Designing a minibinder against a cold-shock domain

The target is a cold-shock domain (CSD), a small barrel of beta strands from a family known for binding single-stranded nucleic acids. The site is an exposed face of those strands, together with nearby loops.

Target sequence: MSKGTVKFFNDSKGYGFITEEGSNTDHFVHVSGLIDEIREGDAVEFELQQGKKGLNAVNVQVID

Starting binder, a helical minibinder of 83 residues: GKKGKKKSDDDLVLEVLKPLKAMVLNLGPEAQEIFKKVKKEDPELFKSAEGLRKVMEKIAEEDDDAKEYLEVFDDYIEKLENQ

Modelled complex:
């Protein structure tokens, strides 16, 4: 389980980015990987999972 | 001394490059090869947010999934530049 901050999320397309705490690495997230709705600036927990092509953030939950 | 560039220029490029890399990693090896080719052939594109957007455009010419990602990337860049 990783922690990070929602950098950006486009509600219309259902895609966005999460910046991982510590590493400062950005990860791609799709709306299908969300447990909670997210907004820019939310603190979240998430997992990294190998999708069809590459890594996605999944099981994303807001923690504050 | 220090870098002579304004902090915002270097910070802006980094804040656009990081999500670009995340999208390229998600898109897979074909997109990653295009990214590497553009970096080698057109390194000037990697020096501005506008240039980085053009890198994503070149990937989207060859990857249909990247076309939708480009719309999200555009929204992010516009928001970033207006703040």

The target presents aromatic Phe8, Tyr15, Phe17 and Phe28, bordered by charged Lys7, Lys13, Asp26, Glu40 and Lys53. The binder meets them mainly with helices 1 and 5. However plausible they look, all structures and binding effects here are computed, not measured. Each step mutates the binder and is compared with the reference, the best design so far.

Step 1. What happens with alanine in place of Val13 and Lys67, and leucine in place of Met23? Prediction: the modelled interface deteriorates, and the start remains the reference. Leucine keeps methionine's packing on the target's Phe17 and Phe28, and the other positions make no steady contact. Elsewhere, contacts come and go, with binder Asp75 leaving target Phe8 and binder Tyr76 leaving target Phe17. No single mutation can be blamed.

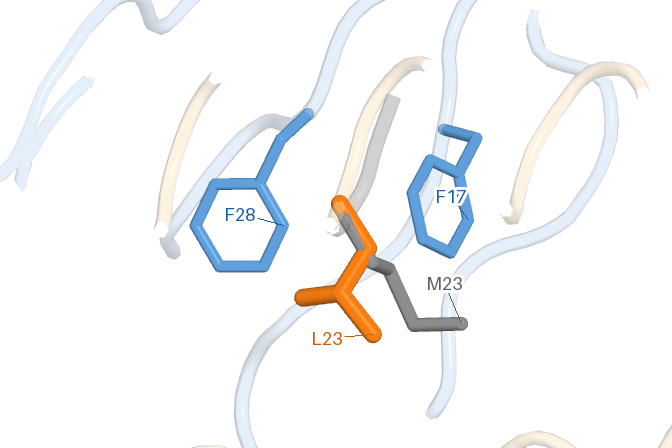
Leucine in place of Met23 beside target Phe17 and Phe28, with the old side chain gray, the new one orange and target residues blue, as in all close-ups. Only one of the repeated predictions is pictured each time, with dashes for its possible hydrogen bonds; some don't hold up in repeat predictions, and the text doesn't count them.

Step 2. What about valine in place of Leu27 and serine in place of Glu68? Prediction: the pair is expected to reduce affinity greatly and is dropped. Position 27 only grazes target Lys53 either way. Glu68's hydrogen bond to target Tyr15 gives way to one made through the backbone, and binder Asn26 loses its bond to target Leu55. Serine may be too short to do glutamate's job.

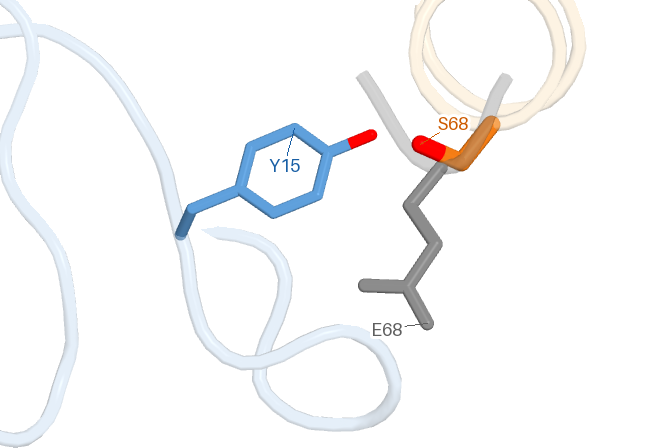
Serine in place of Glu68, with target Tyr15.

Step 3. How does the binder fare with methionine in place of Glu15 and glutamine in place of Glu71? Prediction: this is computed to be strongly unfavorable, so the reference stays. The glutamates form salt bridges with target Lys7 and Lys13, respectively. Methionine hardly reaches Lys7, while glutamine packs on Lys13 without the charge. Losing both bridges together is a plausible cause.

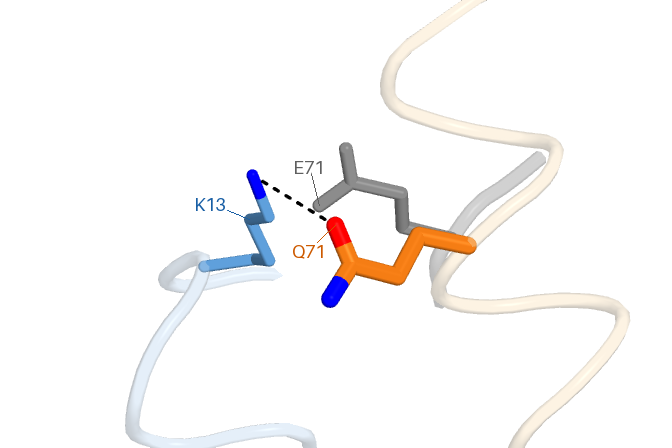
Glutamine in place of Glu71, with target Lys13.

Step 4. What follows from arginine in place of Lys18, serine in place of Leu27 and lysine in place of Tyr76? Prediction: the modelled interface deteriorates sharply, with no reliable placement of the binder, and the set is discarded. In the reference, Lys18 meets target Asn24 and Asp26, and Tyr76 lies against target Lys7, Phe8 and Phe17. Trading that ring for a positive charge near Lys7 may be costly, though the new contacts are unknown.

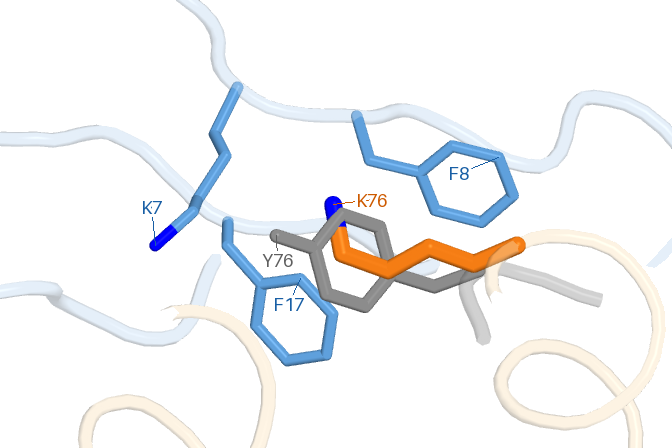
Lysine in place of Tyr76, overlaid on the reference pose, with target Lys7, Phe8 and Phe17.

Step 5. Consider serine in place of Ala22, methionine in place of Leu27, proline in place of Asp63 and alanine in place of Glu68: what results? Prediction: they are expected to reduce affinity severely and are not kept. The binding arrangement becomes uncertain. Ala22 normally nestles against target Asp26 and His27, while Asp63 pairs with target Lys53 and Glu68 bonds to target Tyr15. Too much changes to identify a cause.

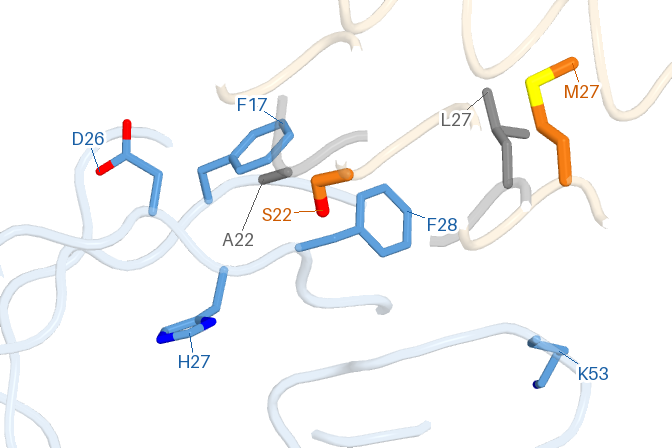
Serine in place of Ala22 and methionine in place of Leu27, with target Phe17, Asp26, His27, Phe28 and Lys53.

Step 6. What do aspartate in place of Glu15, tryptophan in place of Glu71 and tyrosine in place of Val72 do? Prediction: they are computed to be highly unfavorable, leaving the reference unchanged. The salt bridges to target Lys7 and Lys13 disappear: aspartate manages only a backbone hydrogen bond, and tryptophan finds no steady partner. Tyrosine keeps valine's contact with target Lys13 and Tyr15 and reaches Phe28, but leaves Phe8 and Asn10. Its ring may be too bulky here.

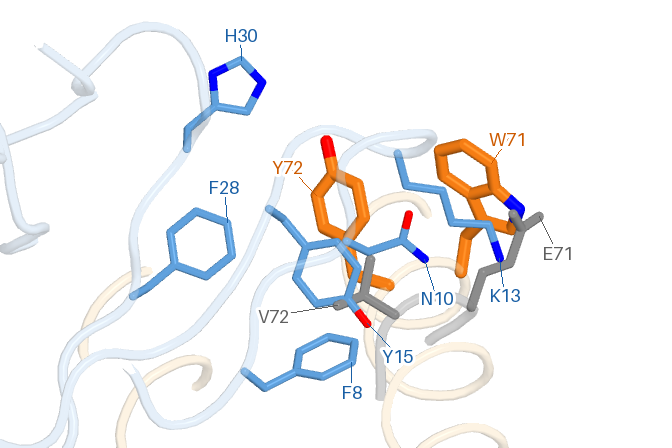
Tyrosine in place of Val72 and tryptophan in place of Glu71, with target Phe8, Asn10, Lys13, Tyr15, Phe28 and His30.

Step 7. And serine in place of Lys18, with isoleucine in place of Met23? Prediction: the modelled interface deteriorates markedly, and neither is retained. Serine hydrogen-bonds to target Asp26 but gives up lysine's packing there and its bond to the backbone of target Asn24. Isoleucine touches target Phe17 but not Phe28, which binder Asn26 also leaves. Thinner coverage of the aromatic face probably contributes.

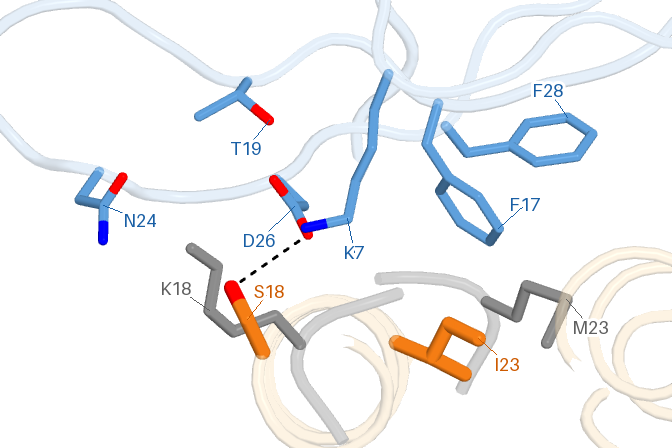
Serine in place of Lys18 and isoleucine in place of Met23, with target Lys7, Phe17, Thr19, Asn24, Asp26 and Phe28.

Step 8. What comes of isoleucine in place of Leu25 and alanine in place of Lys79? Prediction: the pair is predicted to weaken binding greatly, gives no dependable pose and is set aside. Leu25 only brushes target Gly54 and Leu55, whereas Lys79 packs on target Phe8 and forms a salt bridge with Glu40. Alanine is presumably too small for either role.

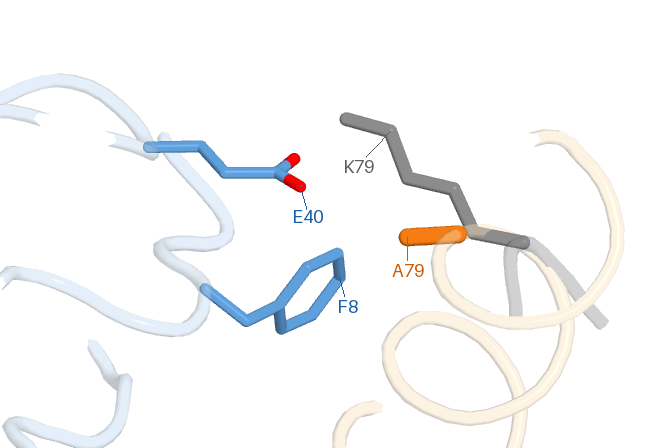
Alanine in place of Lys79, overlaid on the reference pose, with target Phe8 and Glu40.

Step 9. What about alanine in place of Val13 and Asn26, isoleucine in place of Ala49 and histidine in place of Lys79? Prediction: the modelled interface improves, and this becomes the reference. Ala26 keeps the packing on target Phe28 and the backbone bond to Gly54. Asparagine's bond to target Leu55 goes, but binder Leu25 now pairs with that residue backbone to backbone, perhaps because alanine allows a closer approach. Histidine still packs on target Phe8 and meets Glu40 through a hydrogen bond. Positions 13 and 49 make no steady contact. The gain belongs to the whole set, and comes although binder Glu15 loses its bridge to target Lys7.

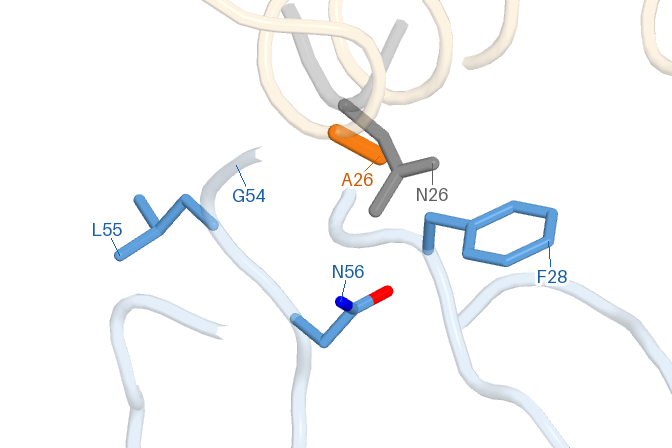
Alanine in place of Asn26, with target Phe28, Gly54, Leu55 and Asn56.

Step 10. What is the effect of valine in place of Pro19 and isoleucine in place of Val72? Prediction: they are expected to enhance affinity, and both carry forward. Val19 keeps proline's contact with target Phe17 and adds Lys7, and binder Glu15 regains its bridge to that lysine. Ile72 extends from target Tyr15 and Phe17 to Phe28. Modest hydrophobic side chains seem to fit this face, and removing proline may also steady helix 1.

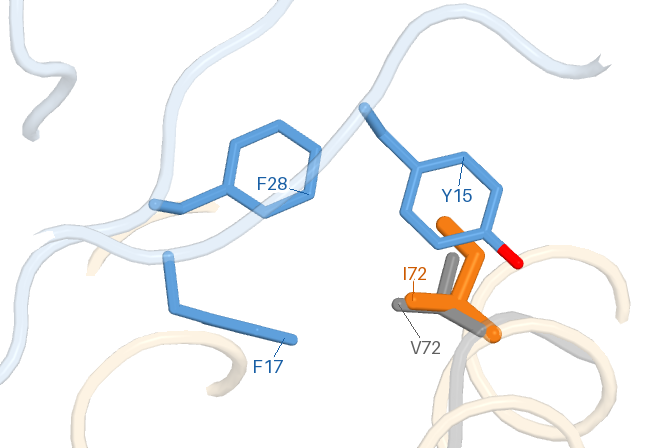
Isoleucine in place of Val72, with target Tyr15, Phe17 and Phe28.

Step 11. What happens with phenylalanine in place of Val19, methionine in place of Gly28, valine in place of Glu71 and tryptophan in place of His79? Prediction: the set is computed to be very unfavorable and is rejected. No trustworthy pose emerges. Gly28 and Glu71 only skim the target in the reference, but Val19 sits on target Lys7 and Phe17, and His79 on Phe8. Larger rings might crowd those contacts.

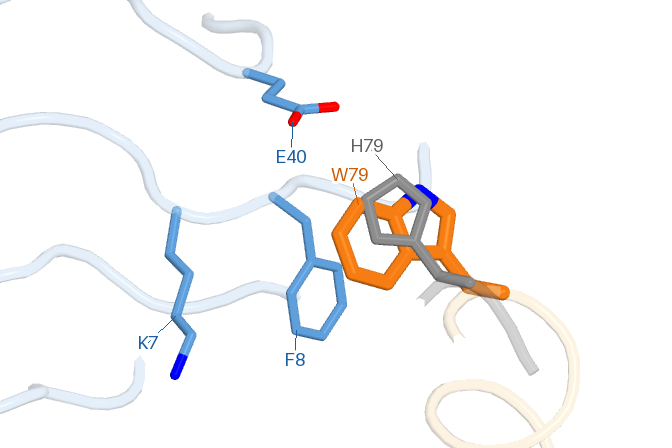
Tryptophan in place of His79, with target Lys7, Phe8 and Glu40.

Step 12. How about tyrosine in place of Lys18 and histidine in place of Ala26? Prediction: the pair is predicted to weaken binding, so the reference holds. Histidine stays on target Phe28 and adds hydrogen bonds to Leu55 and Asn56. Tyrosine, however, makes only glancing contact, losing lysine's bond to target Asn24 and its salt bridge with Asp26. That loss may outweigh the new bonds.

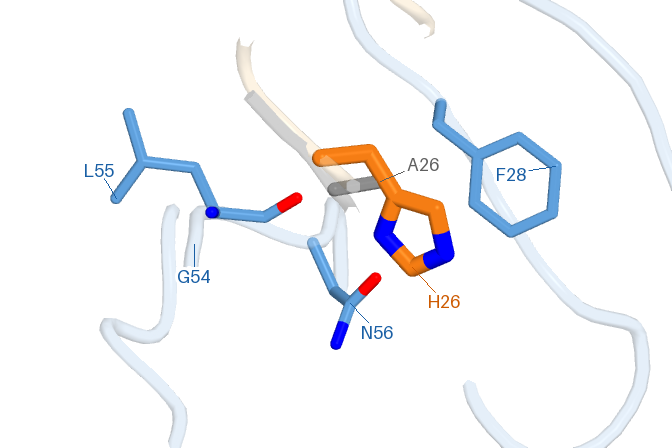
Histidine in place of Ala26, with target Phe28, Gly54, Leu55 and Asn56.

Step 13. What do serine in place of Val19 and phenylalanine in place of Leu27 bring? Prediction: the modelled interface deteriorates, and both are dropped. Position 27 remains at the fringe of target Lys53. Serine still touches target Phe17 and hydrogen-bonds to Lys7 and Asp26, but binder Ile72 leaves Phe17 and binder Tyr76 leaves Lys7. Polar bonds seem a poor exchange for hydrophobic packing here.

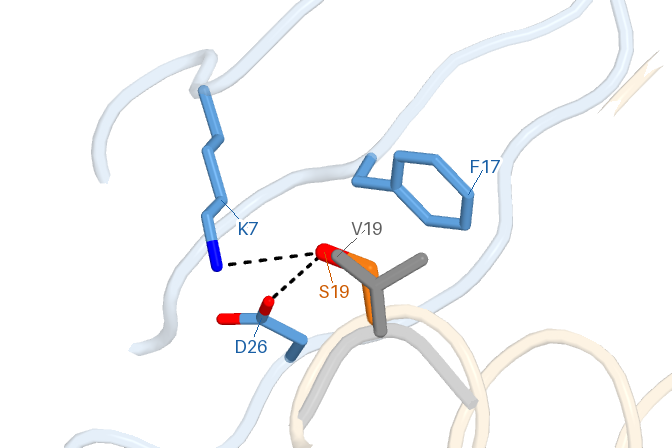
Serine in place of Val19, with target Lys7, Phe17 and Asp26.

Step 14. What results from leucine in place of both Met23 and Asp63? Prediction: this is computed to be favorable and gives a new reference. Methionine touches only target Phe17 in the preceding design, while leucine spans Phe17 and Phe28. Position 63 has no steady contact before or after. The wider packing may help, but the same Leu23 belongs to the losing set in step 1, so its companions or surroundings evidently matter.

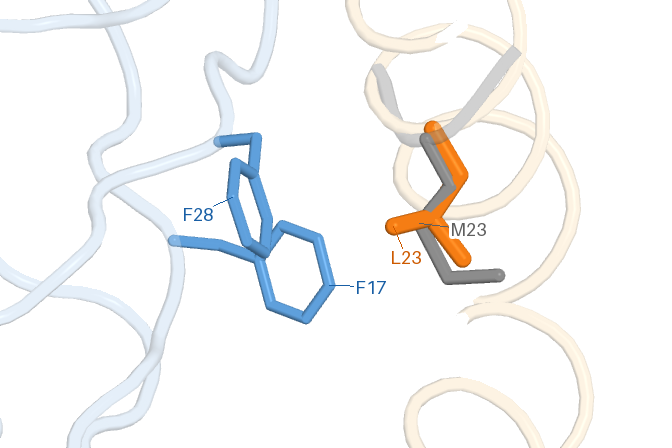
Leucine in place of Met23, with target Phe17 and Phe28.

Step 15. And valine in place of Pro29, with leucine in place of Glu71? Prediction: they are expected to reduce affinity sharply, leave the pose in doubt and are not adopted. Pro29 just grazes target Lys53, and Glu71 target Tyr15. Such faint contacts do not explain the result.

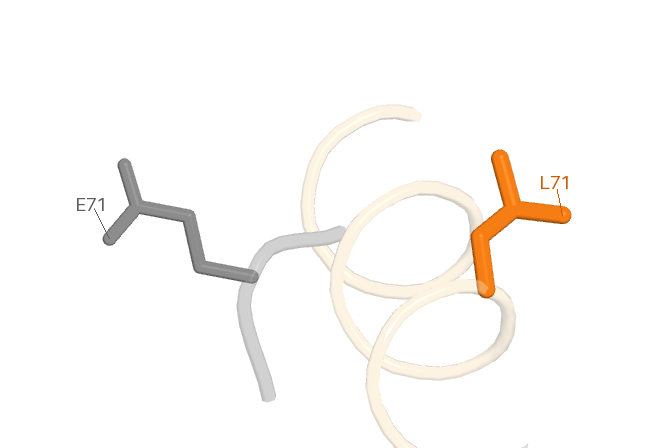
Leucine in place of Glu71, overlaid on the reference pose, with no target residue close enough to draw.

Step 16. What follows from isoleucine in place of Val38, proline in place of Asp64 and valine in place of Ile77? Prediction: the trio is predicted to strengthen binding and joins the reference. None of these positions steadily touches the target, before or after. The contacts offer no explanation, though an effect on the binder's own fold is possible.

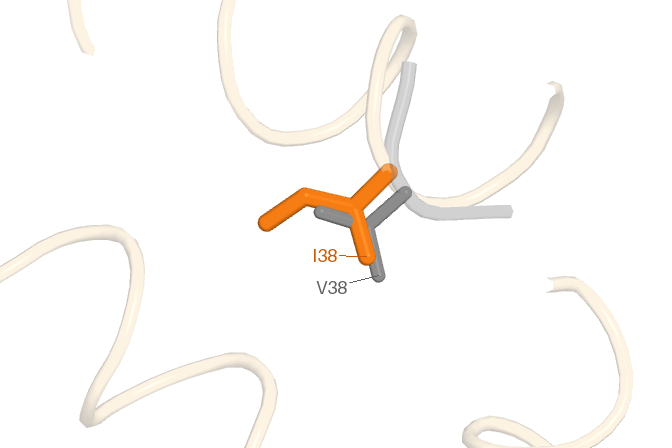
Isoleucine in place of Val38, with no target residue close enough to draw.

Step 17. What about phenylalanine in place of Leu23, tryptophan in place of Leu25, asparagine in place of Ile72 and glutamate in place of Tyr76? Prediction: the modelled interface deteriorates drastically, with no credible pose, and the reference stands. Leu23, Ile72 and Tyr76 together cover the target's aromatic face, while Leu25 bonds to the backbone of target Leu55. Polar residues in helix 5 and extra bulk in helix 1 probably spoil this fit.

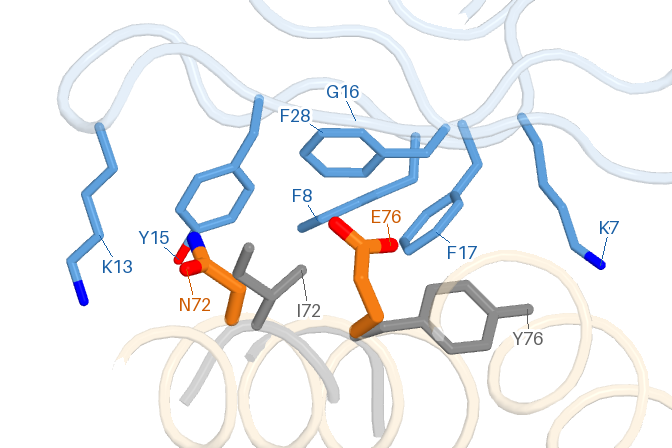
Glutamate in place of Tyr76 and asparagine in place of Ile72, overlaid on the reference pose, with target Lys7, Phe8, Lys13, Tyr15, Gly16, Phe17 and Phe28.

Step 18. How does the binder fare with histidine in place of Val19, glutamate in place of Pro29 and leucine in place of Tyr69? Prediction: the set is predicted to weaken binding substantially and is discarded. Histidine keeps valine's contacts with target Lys7 and Phe17, and also packs against and bonds to Asp26. Yet positions 29 and 69 lose their light touches on target Lys53 and Phe28, and binder Ala26 loses its backbone bond to target Gly54. That end of helix 1 may have shifted.

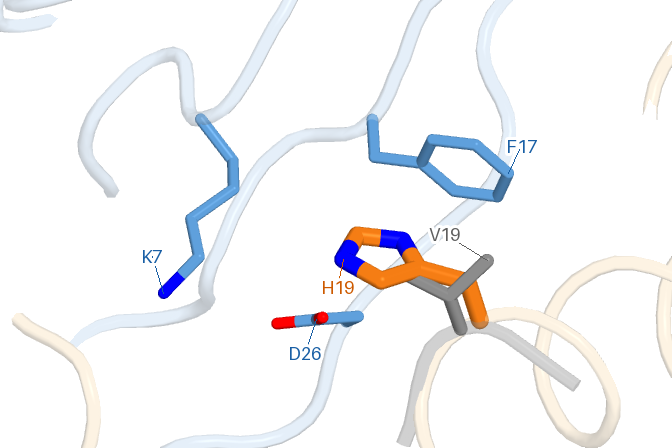
Histidine in place of Val19, with target Lys7, Phe17 and Asp26.

The best design is the reference from step 16, which accumulates the mutations of steps 9, 10, 14 and 16. Its modelled interface is confidently placed and greatly improved over the start.

Final sequence: GKKGKKKSDDDLALEVLKVLKALVLALGPEAQEIFKKIKKEDPELFKSIEGLRKVMEKIAEELPDAKEYLEIFDDYVEHLENQ

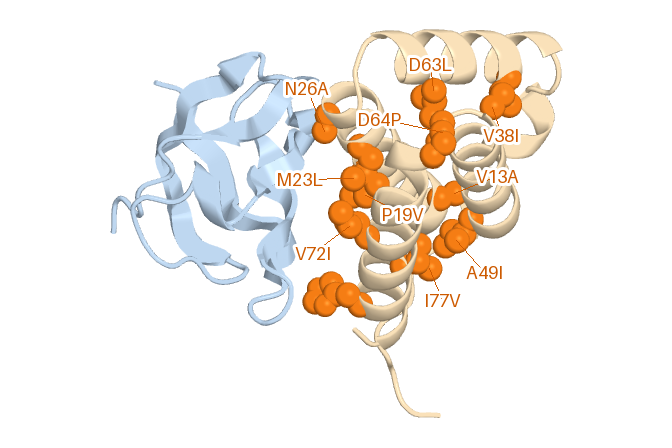
The final complex, with the target pale blue, the binder pale orange and side chains that differ from the start as orange spheres.

What, then, does this target want? The predictions favor covering its aromatic face with medium-sized hydrophobic side chains: binder Val19 on target Lys7 and Phe17, Leu23 on Phe17 and Phe28, and Ile72 on Tyr15, Phe17 and Phe28, with the ring of binder Tyr76 against Lys7, Phe8 and Phe17. They favor small residues at binder positions 22 and 26, where helix 1 lies close to the target and the backbone at 25 and 26 bonds to target Leu55 and Gly54.

Around the rim, they favor polar partners: binder Glu15 for target Lys7, Lys18 for Asn24 and Asp26, Asp75 for Asn10 and Tyr15, and His79 for Glu40, with its ring on Phe8. They disfavor sets that put large rings or polar groups at binder positions 19 and 72, a charge at 76, or replacements for Lys18 or Glu71, even when new hydrogen bonds appear. Since every step combines mutations, these preferences are inferences from groups of changes.